# A minibinder at the helical face of a bacterial diguanylate cyclase

A tryptophan on one helix of the target, a bacterial diguanylate cyclase, marked the site studied here. Methionine, histidine and phenylalanine lay nearby, bordered by lysines and acidic residues. All structures and binding effects described below were predicted, and none was measured.

Target sequence: MAEDNILEIFQGATKNLVNSVLDQVQDAVVWLNKDRKVVYWNKSAEHISGRDGAAMLGKACFEEPAMFVDFGGVNVCRDKCPVAMTLKDGAPRTLDVYLQHKAGFRMPTSLRIIPVLKDDGGIIGAVETFTSTAPKVTLPLGLAELEKMGLVETETGIPSKQYLEMTLNTRIMEFQKYALPFGLIYVDIDNYGKILEKHGRFNSAKIIRTVARTLHKNIRFFDIVGRWSTEEFLVVLLNIDDSRLDIVANKLRLLIAESYITTETGMLNATVSMGASIVLRYDTVESLIKRGEQLMMHSKWLGKNRVSMSFVQKEMA

Starting binder, a three-helix protein of 67 residues: MKRYHEMTLEEKQLLSDLFDEQRERTAGMSLEEKIKEFAKAVKELGEKHQLAIIEYADKVEEEVNEQ

Co-folded model of the target and the binder:
Amino acid sequence: MAEDNILEIFQGATKNLVNSVLDQVQDAVVWLNKDRKVVYWNKSAEHISGRDGAAMLGKACFEEPAMFVDFGGVNVCRDKCPVAMTLKDGAPRTLDVYLQHKAGFRMPTSLRIIPVLKDDGGIIGAVETFTSTAPKVTLPLGLAELEKMGLVETETGIPSKQYLEMTLNTRIMEFQKYALPFGLIYVDIDNYGKILEKHGRFNSAKIIRTVARTLHKNIRFFDIVGRWSTEEFLVVLLNIDDSRLDIVANKLRLLIAESYITTETGMLNATVSMGASIVLRYDTVESLIKRGEQLMMHSKWLGKNRVSMSFVQKEMA
Amino acid sequence: MKRYHEMTLEEKQLLSDLFDEQRERTAGMSLEEKIKEFAKAVKELGEKHQLAIIEYADKVEEEVNEQ
């Protein structure tokens, strides 16, 4: 009964159905024709590589800048291209390579190359499948994808509270499983209640958007900022230690402190107070956020417009 | 009780103003005295408005005393 229903569903299956399935698999799938040019690029290939599929169509695997490089950074298709070899002999191949992400960093990657055959056995192309061999890192979704999923906060155009929660759950799991460190910065605009009372809703909203934009434009592409509440933001920073977290937090704070909006009566500025912490061994998402919140309150007690990473700071000897 | 995140803007501003007032009032005191006065004021505010800031005040006292 279920098998009959399955066969009826797939009767008359089209190219669109096959492509729909390939877009749902976790592994990147790329089809190359016999000239080694891209004819198909699934959604996972876009996510893993940071490269738009439409822009990749028609590009050859041997073109520069290289998509796959060896340990020395040399295009794997330069001399003994594994795709060309598979197109010639029909033998599948598996390699450990580095994917050059569109953002410029290299990811260790397992690459498999499989010939595409006609009914008569002739080779008409190859399929590349690849996955990151660094499974301890989940890269963030781009804003376009997040917007389609309803995970962008509309007033600021940055990730929503829901996406922050999803991200923190993922980072906690990666830390627990792989010991992959990350940091949190809890950000709150100083005296926002007074700003709203004195300068009104429109000017206060401009300040919110300016803070959000400043944070978002000054973090790395694999870091996340999102709106936690009205005047609160969280920044989640991958692969960071205490000293670098302090530097990044203070850089962001100073950029905000030097920013301003123009009002009808002049320029208006706001500062932020921050609590920053790396993840600790037994943290939950809730305990990490709570500690960041309390450190942020501590910054306000110490005079505002500052970063706290502990509740007591030692003086230098 | 309400954590800072759950507080209204008015409650957040009240806490912010308390921090400023306590910092000014205690400016001439020793660090130990500042922390005792701060913790007392924060705990009173937290009890009055049912805010979960008493735990923060306790944490500040504990970590300073461990210096």

Each mutant carried two substitutions and was compared with the running best, initially the starting binder. All substitutions were in the binder.

## The amino-terminal region and the flanking helices

In the L9→V/K12→R mutant, predicted recognition of the target was about equal to that of the running best, which was retained. On helix 1, valine preserved the leucine's contact with target Y192. Arginine kept the salt bridges to target E231 and E232 and added a hydrogen bond to S229. These conservative substitutions apparently left the local chemistry intact.

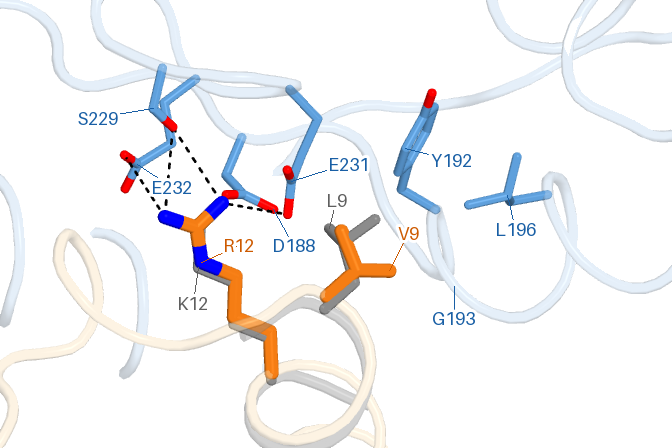
K12→R and L9→V near target Y192, S229, E231 and E232, with old side chains in gray, new ones in orange and target residues in blue. Dashes in these pictures mark polar contacts in a single prediction; some don't hold up in repeat predictions, and the text doesn't count them.

In the model, Y4→N/K59→S left the binder far worse at binding, without a reliable placement on the target. Y4, in the amino-terminal loop, had hydrogen-bonded to target D188 and rested against E232, E293, M296 and M297, while K59 on helix 3 had leaned on target F311. Shorter polar residues probably could not cover these surfaces.

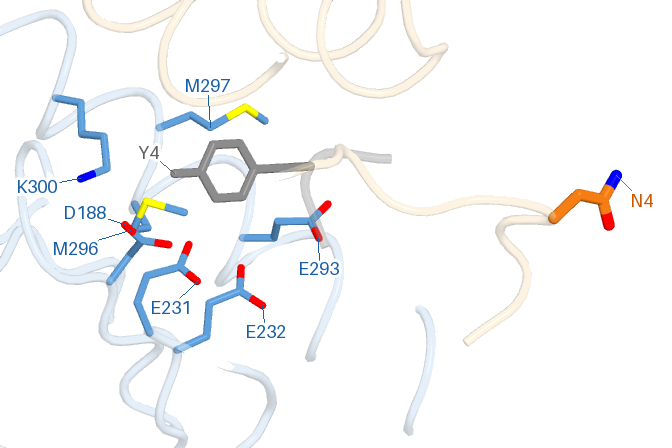
Y4→N laid onto the earlier design's pose, near target D188, E232, E293, M296 and M297.

In silico, the affinity of L15→N/V60→T declined steeply, and again no dependable complex emerged. L15 on helix 1 had only grazed target M297, whereas V60 on helix 3 had nestled against target H298 and W301. Both substitutions made a nonpolar position polar, which may have disturbed the interface or the binder's own packing.

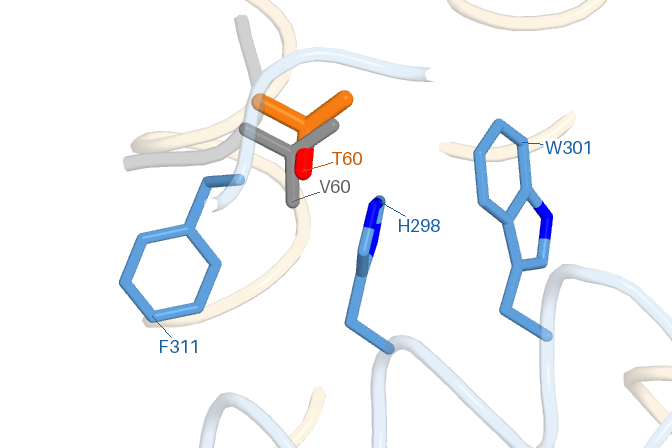
V60→T beside target H298, W301 and F311.

## The polar border and the tryptophan face

With Q13→E/F38→H, predicted binding improved, and this mutant became the running best. Q13 on helix 1 had hydrogen-bonded to target N191 and the backbone of G193 and K194. Glutamate kept only the K194 backbone bond, settled against G193 and approached the like-charged target E197. On helix 2, histidine preserved the phenylalanine's contact with target W301 and added a hydrogen bond to it. Binder K34 and I53 also gained contacts with target W301 and M297, respectively. Neither substitution could be credited alone.

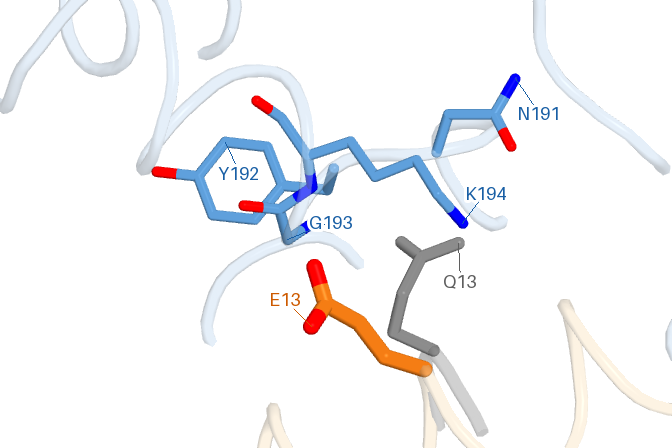
Q13→E beside target N191, Y192, G193 and K194.

The R3→V/K12→R mutant had lower computed affinity than the running best and was discarded. R3, in the amino-terminal loop, had lain against target K290 and formed a salt bridge with E293, a residue that valine merely brushed. Arginine at position 12 now paired with target E231 but not E232. Because K12→R had been tolerated earlier, R3→V was the likelier cause, although the weaker pairing at position 12 may have contributed.

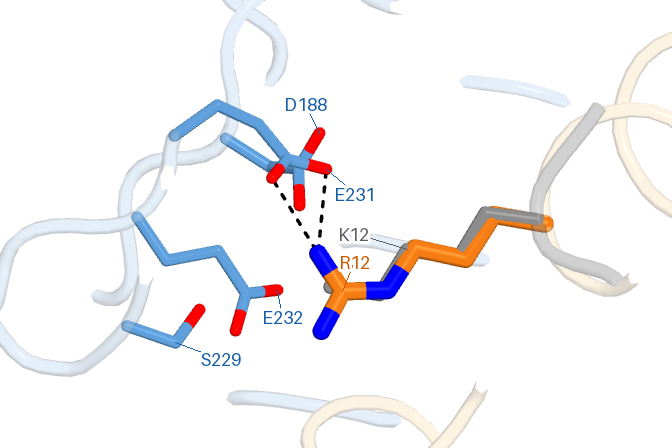
K12→R near target D188, S229, E231 and E232.

Following K34→R/Y56→N, predicted affinity decreased sharply. Arginine on helix 2 still met target W301, as the lysine had. On helix 3, however, Y56 had spanned target Q294, M297, H298 and F311 and hydrogen-bonded to H298, whereas asparagine made no lasting contact. Binder L15, F19 and I53 all lost target M297, and new hydrogen bonds from binder H5 did not compensate. Removal of the large ring was the most plausible explanation.

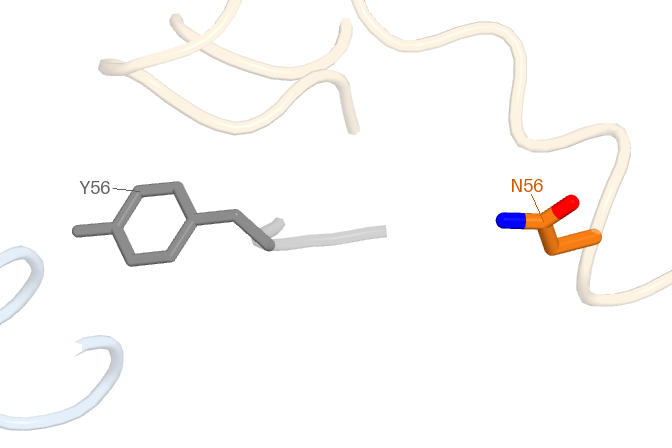
Y56→N, with the old binder laid onto the new pose and no target residue close enough to be drawn.

In the D17→N/I35→S mutant, modelled recognition was poorer than in the running best. On helix 1, the salt bridge from D17 to target K194 became a neutral hydrogen bond. On helix 2, serine gave up the isoleucine's contact with target W301 and bonded to Q313 instead. The new hydrogen bonds seemed a poor exchange for a charge pair and a nonpolar contact.

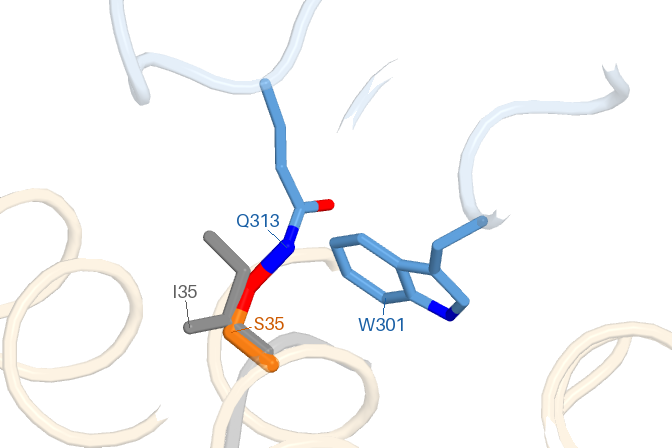
I35→S near target W301 and Q313.

In the model, H38→F/V64→F made the binder better at binding, and both substitutions were carried forward. The restored phenylalanine at position 38 lay against target W301 without the histidine's hydrogen bond, which was evidently dispensable. Position 64, on helix 3, had no persistent target contact before or after. Binder Y56 regained a bond to the backbone of target H298, while K34 and I35 lost W301. These contacts did not clearly explain the gain.

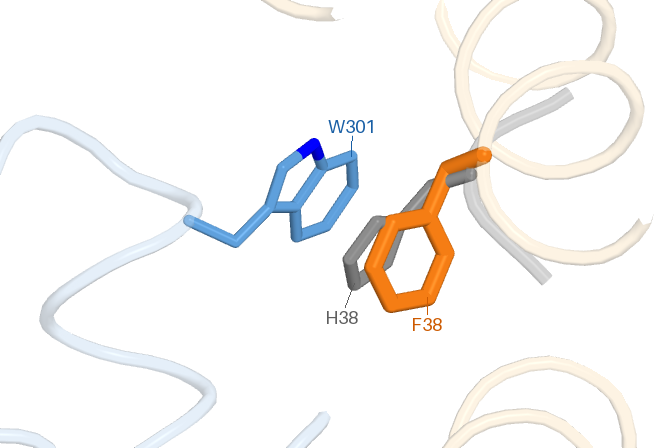
H38→F beside target W301.

## The acidic patch and the rim of the site

In silico, the affinity of Y4→K/R23→W fell far below that of the running best, and the binder could not be placed with confidence. Lysine might have been expected to suit target D188, E232 and E293, but it lacked the tyrosine's flat surface for M296 and M297. At the same time, tryptophan replaced an arginine on helix 1 that had bonded to the backbone of target K300 and W301. Either loss could have been responsible.

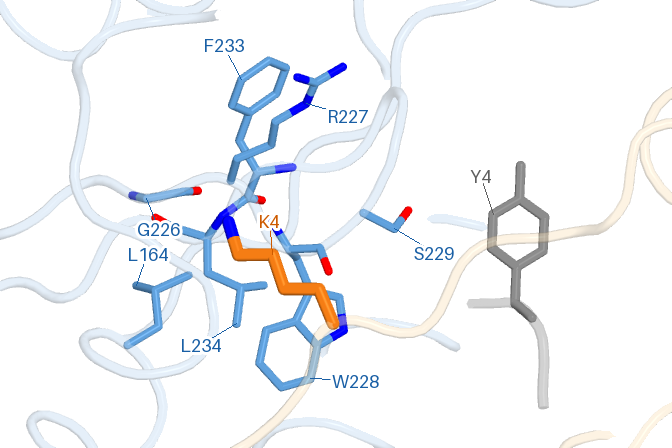
Y4→K laid onto the earlier design's pose, with target L164, R227, W228, S229 and F233 among the residues drawn.

With L31→E/I53→T, predicted binding held about steady, and the running best was unchanged. Glutamate on helix 2 abandoned the leucine's contact with target Q313. Threonine on helix 3 only skimmed target M297, as isoleucine had. Both contacts appeared marginal enough to tolerate polar residues.

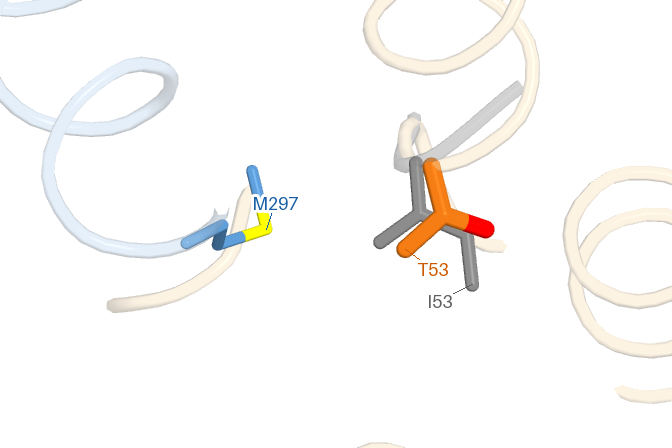
I53→T beside target M297.

The S16→N/V60→T mutant had much lower computed affinity. On helix 1, asparagine touched target K304 but lost the serine's hydrogen bond to it. Threonine made only glancing contact with target H298, where valine had fitted closely, and binder Y4 lost its bond to target D188. This second large decline involving V60→T suggested that a hydroxyl suited the aromatic patch poorly, although the substitution was never tested alone.

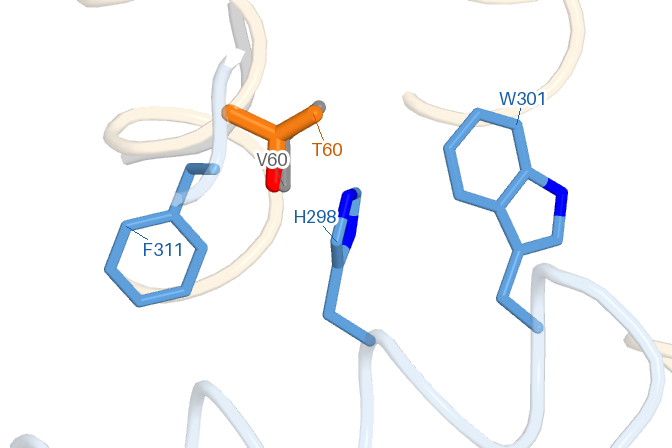
V60→T near target H298, W301 and F311.

## Helices 1 to 3 along the aromatic surface

Following Q22→L/E63→A, predicted affinity increased, and the mutant became the running best. Q22 on helix 1 had made no stable target contact, and leucine just reached target W301. On helix 3, alanine retained the glutamate's contact with target F311, while binder V60 regained W301. Less polar, helix-favoring residues may have suited these aromatic neighbors, but the two effects were not separated.

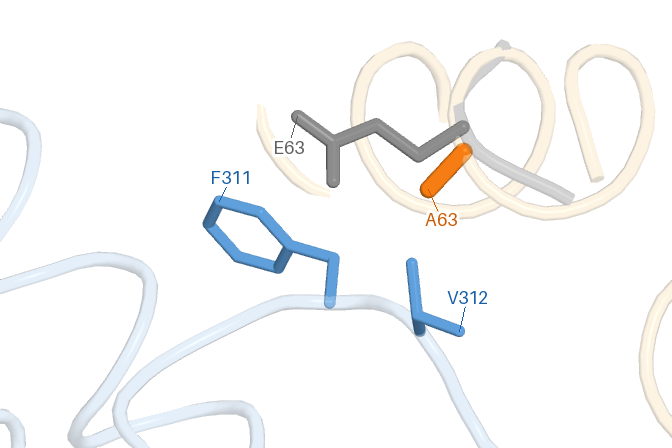
E63→A beside target F311 and V312.

In the Y4→N/F19→L mutant, predicted recognition was far poorer, with no trustworthy binding arrangement. Besides the tyrosine, it lacked the helix 1 ring that had rested on target K300 and W301. Every mutant replacing Y4 had fared this way, which implicated the tyrosine, although each carried a second substitution.

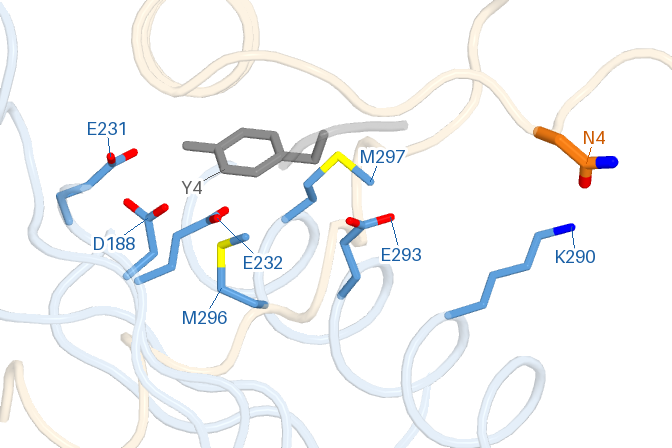
Y4→N laid onto the earlier design's pose, near target D188, E232, E293, M296 and M297.

In the model, L22→P/L31→P left the binder far worse at binding. Neither proline held the leucine's contact, with target W301 and M316 respectively, and binder R23 lost its bond to the backbone of target K300 and its packing against W301 and G303. Since glutamine at 22 and glutamate at 31 had been workable, distortion of helices 1 and 2 by proline seemed likelier than a need for leucine.

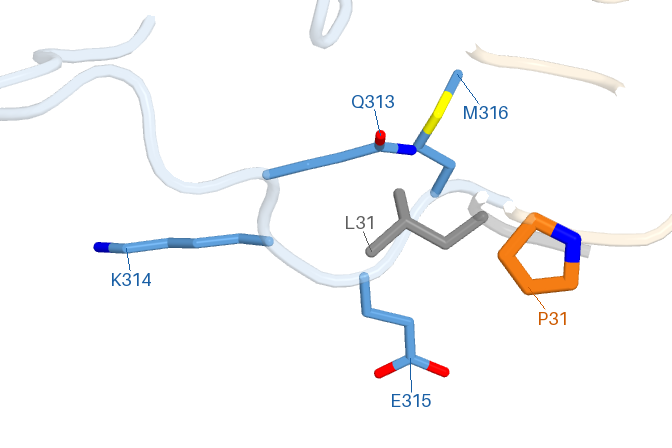
L31→P near target Q313, K314, E315 and M316.

## What the target wants from a binder

The best design overall carried Q13→E/Q22→L/E63→A/V64→F. It was predicted to bind far better than the starting binder, with a confidently modelled interface.

Final binder: MKRYHEMTLEEKELLSDLFDELRERTAGMSLEEKIKEFAKAVKELGEKHQLAIIEYADKVEEAFNEQ

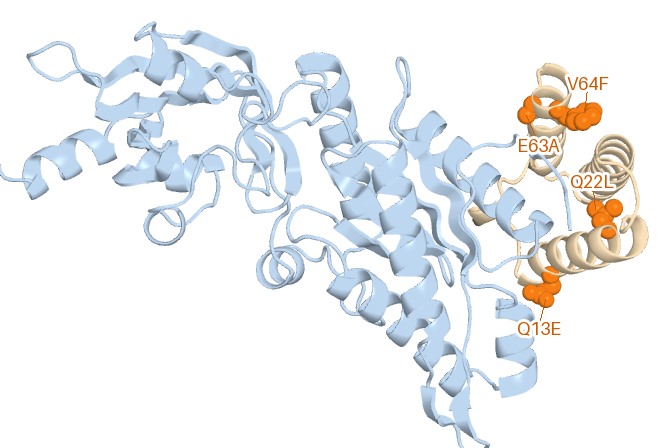
The final complex, with the target in pale blue, the binder in pale orange and side chains that differ from the start as orange spheres.

The predictions favored two binder tyrosines, each combining broad packing with hydrogen bonding: Y4 at target D188, M296 and M297, and Y56 at target M297, H298 and F311. Around target W301 they favored nonpolar residues, namely binder F19, I35, F38 and V60, although histidine also served at 38. Leucine at 22 and alanine at 63 suited the edge of this surface.

At the border, the favored designs matched the target's charges, with binder R3 facing target E293, K12 facing E231 and E232, and E13 and D17 facing K194. Binder S16 and D20 engaged target K304, and R23 bonded to the backbone of target K300 and W301. Positions 9, 31 and 53 appeared more permissive.

With the caveat that substitutions were always paired, the predictions argued against replacing either tyrosine, making positions 35 or 60 polar, removing the charges at 3 or 17, and placing proline in the helices.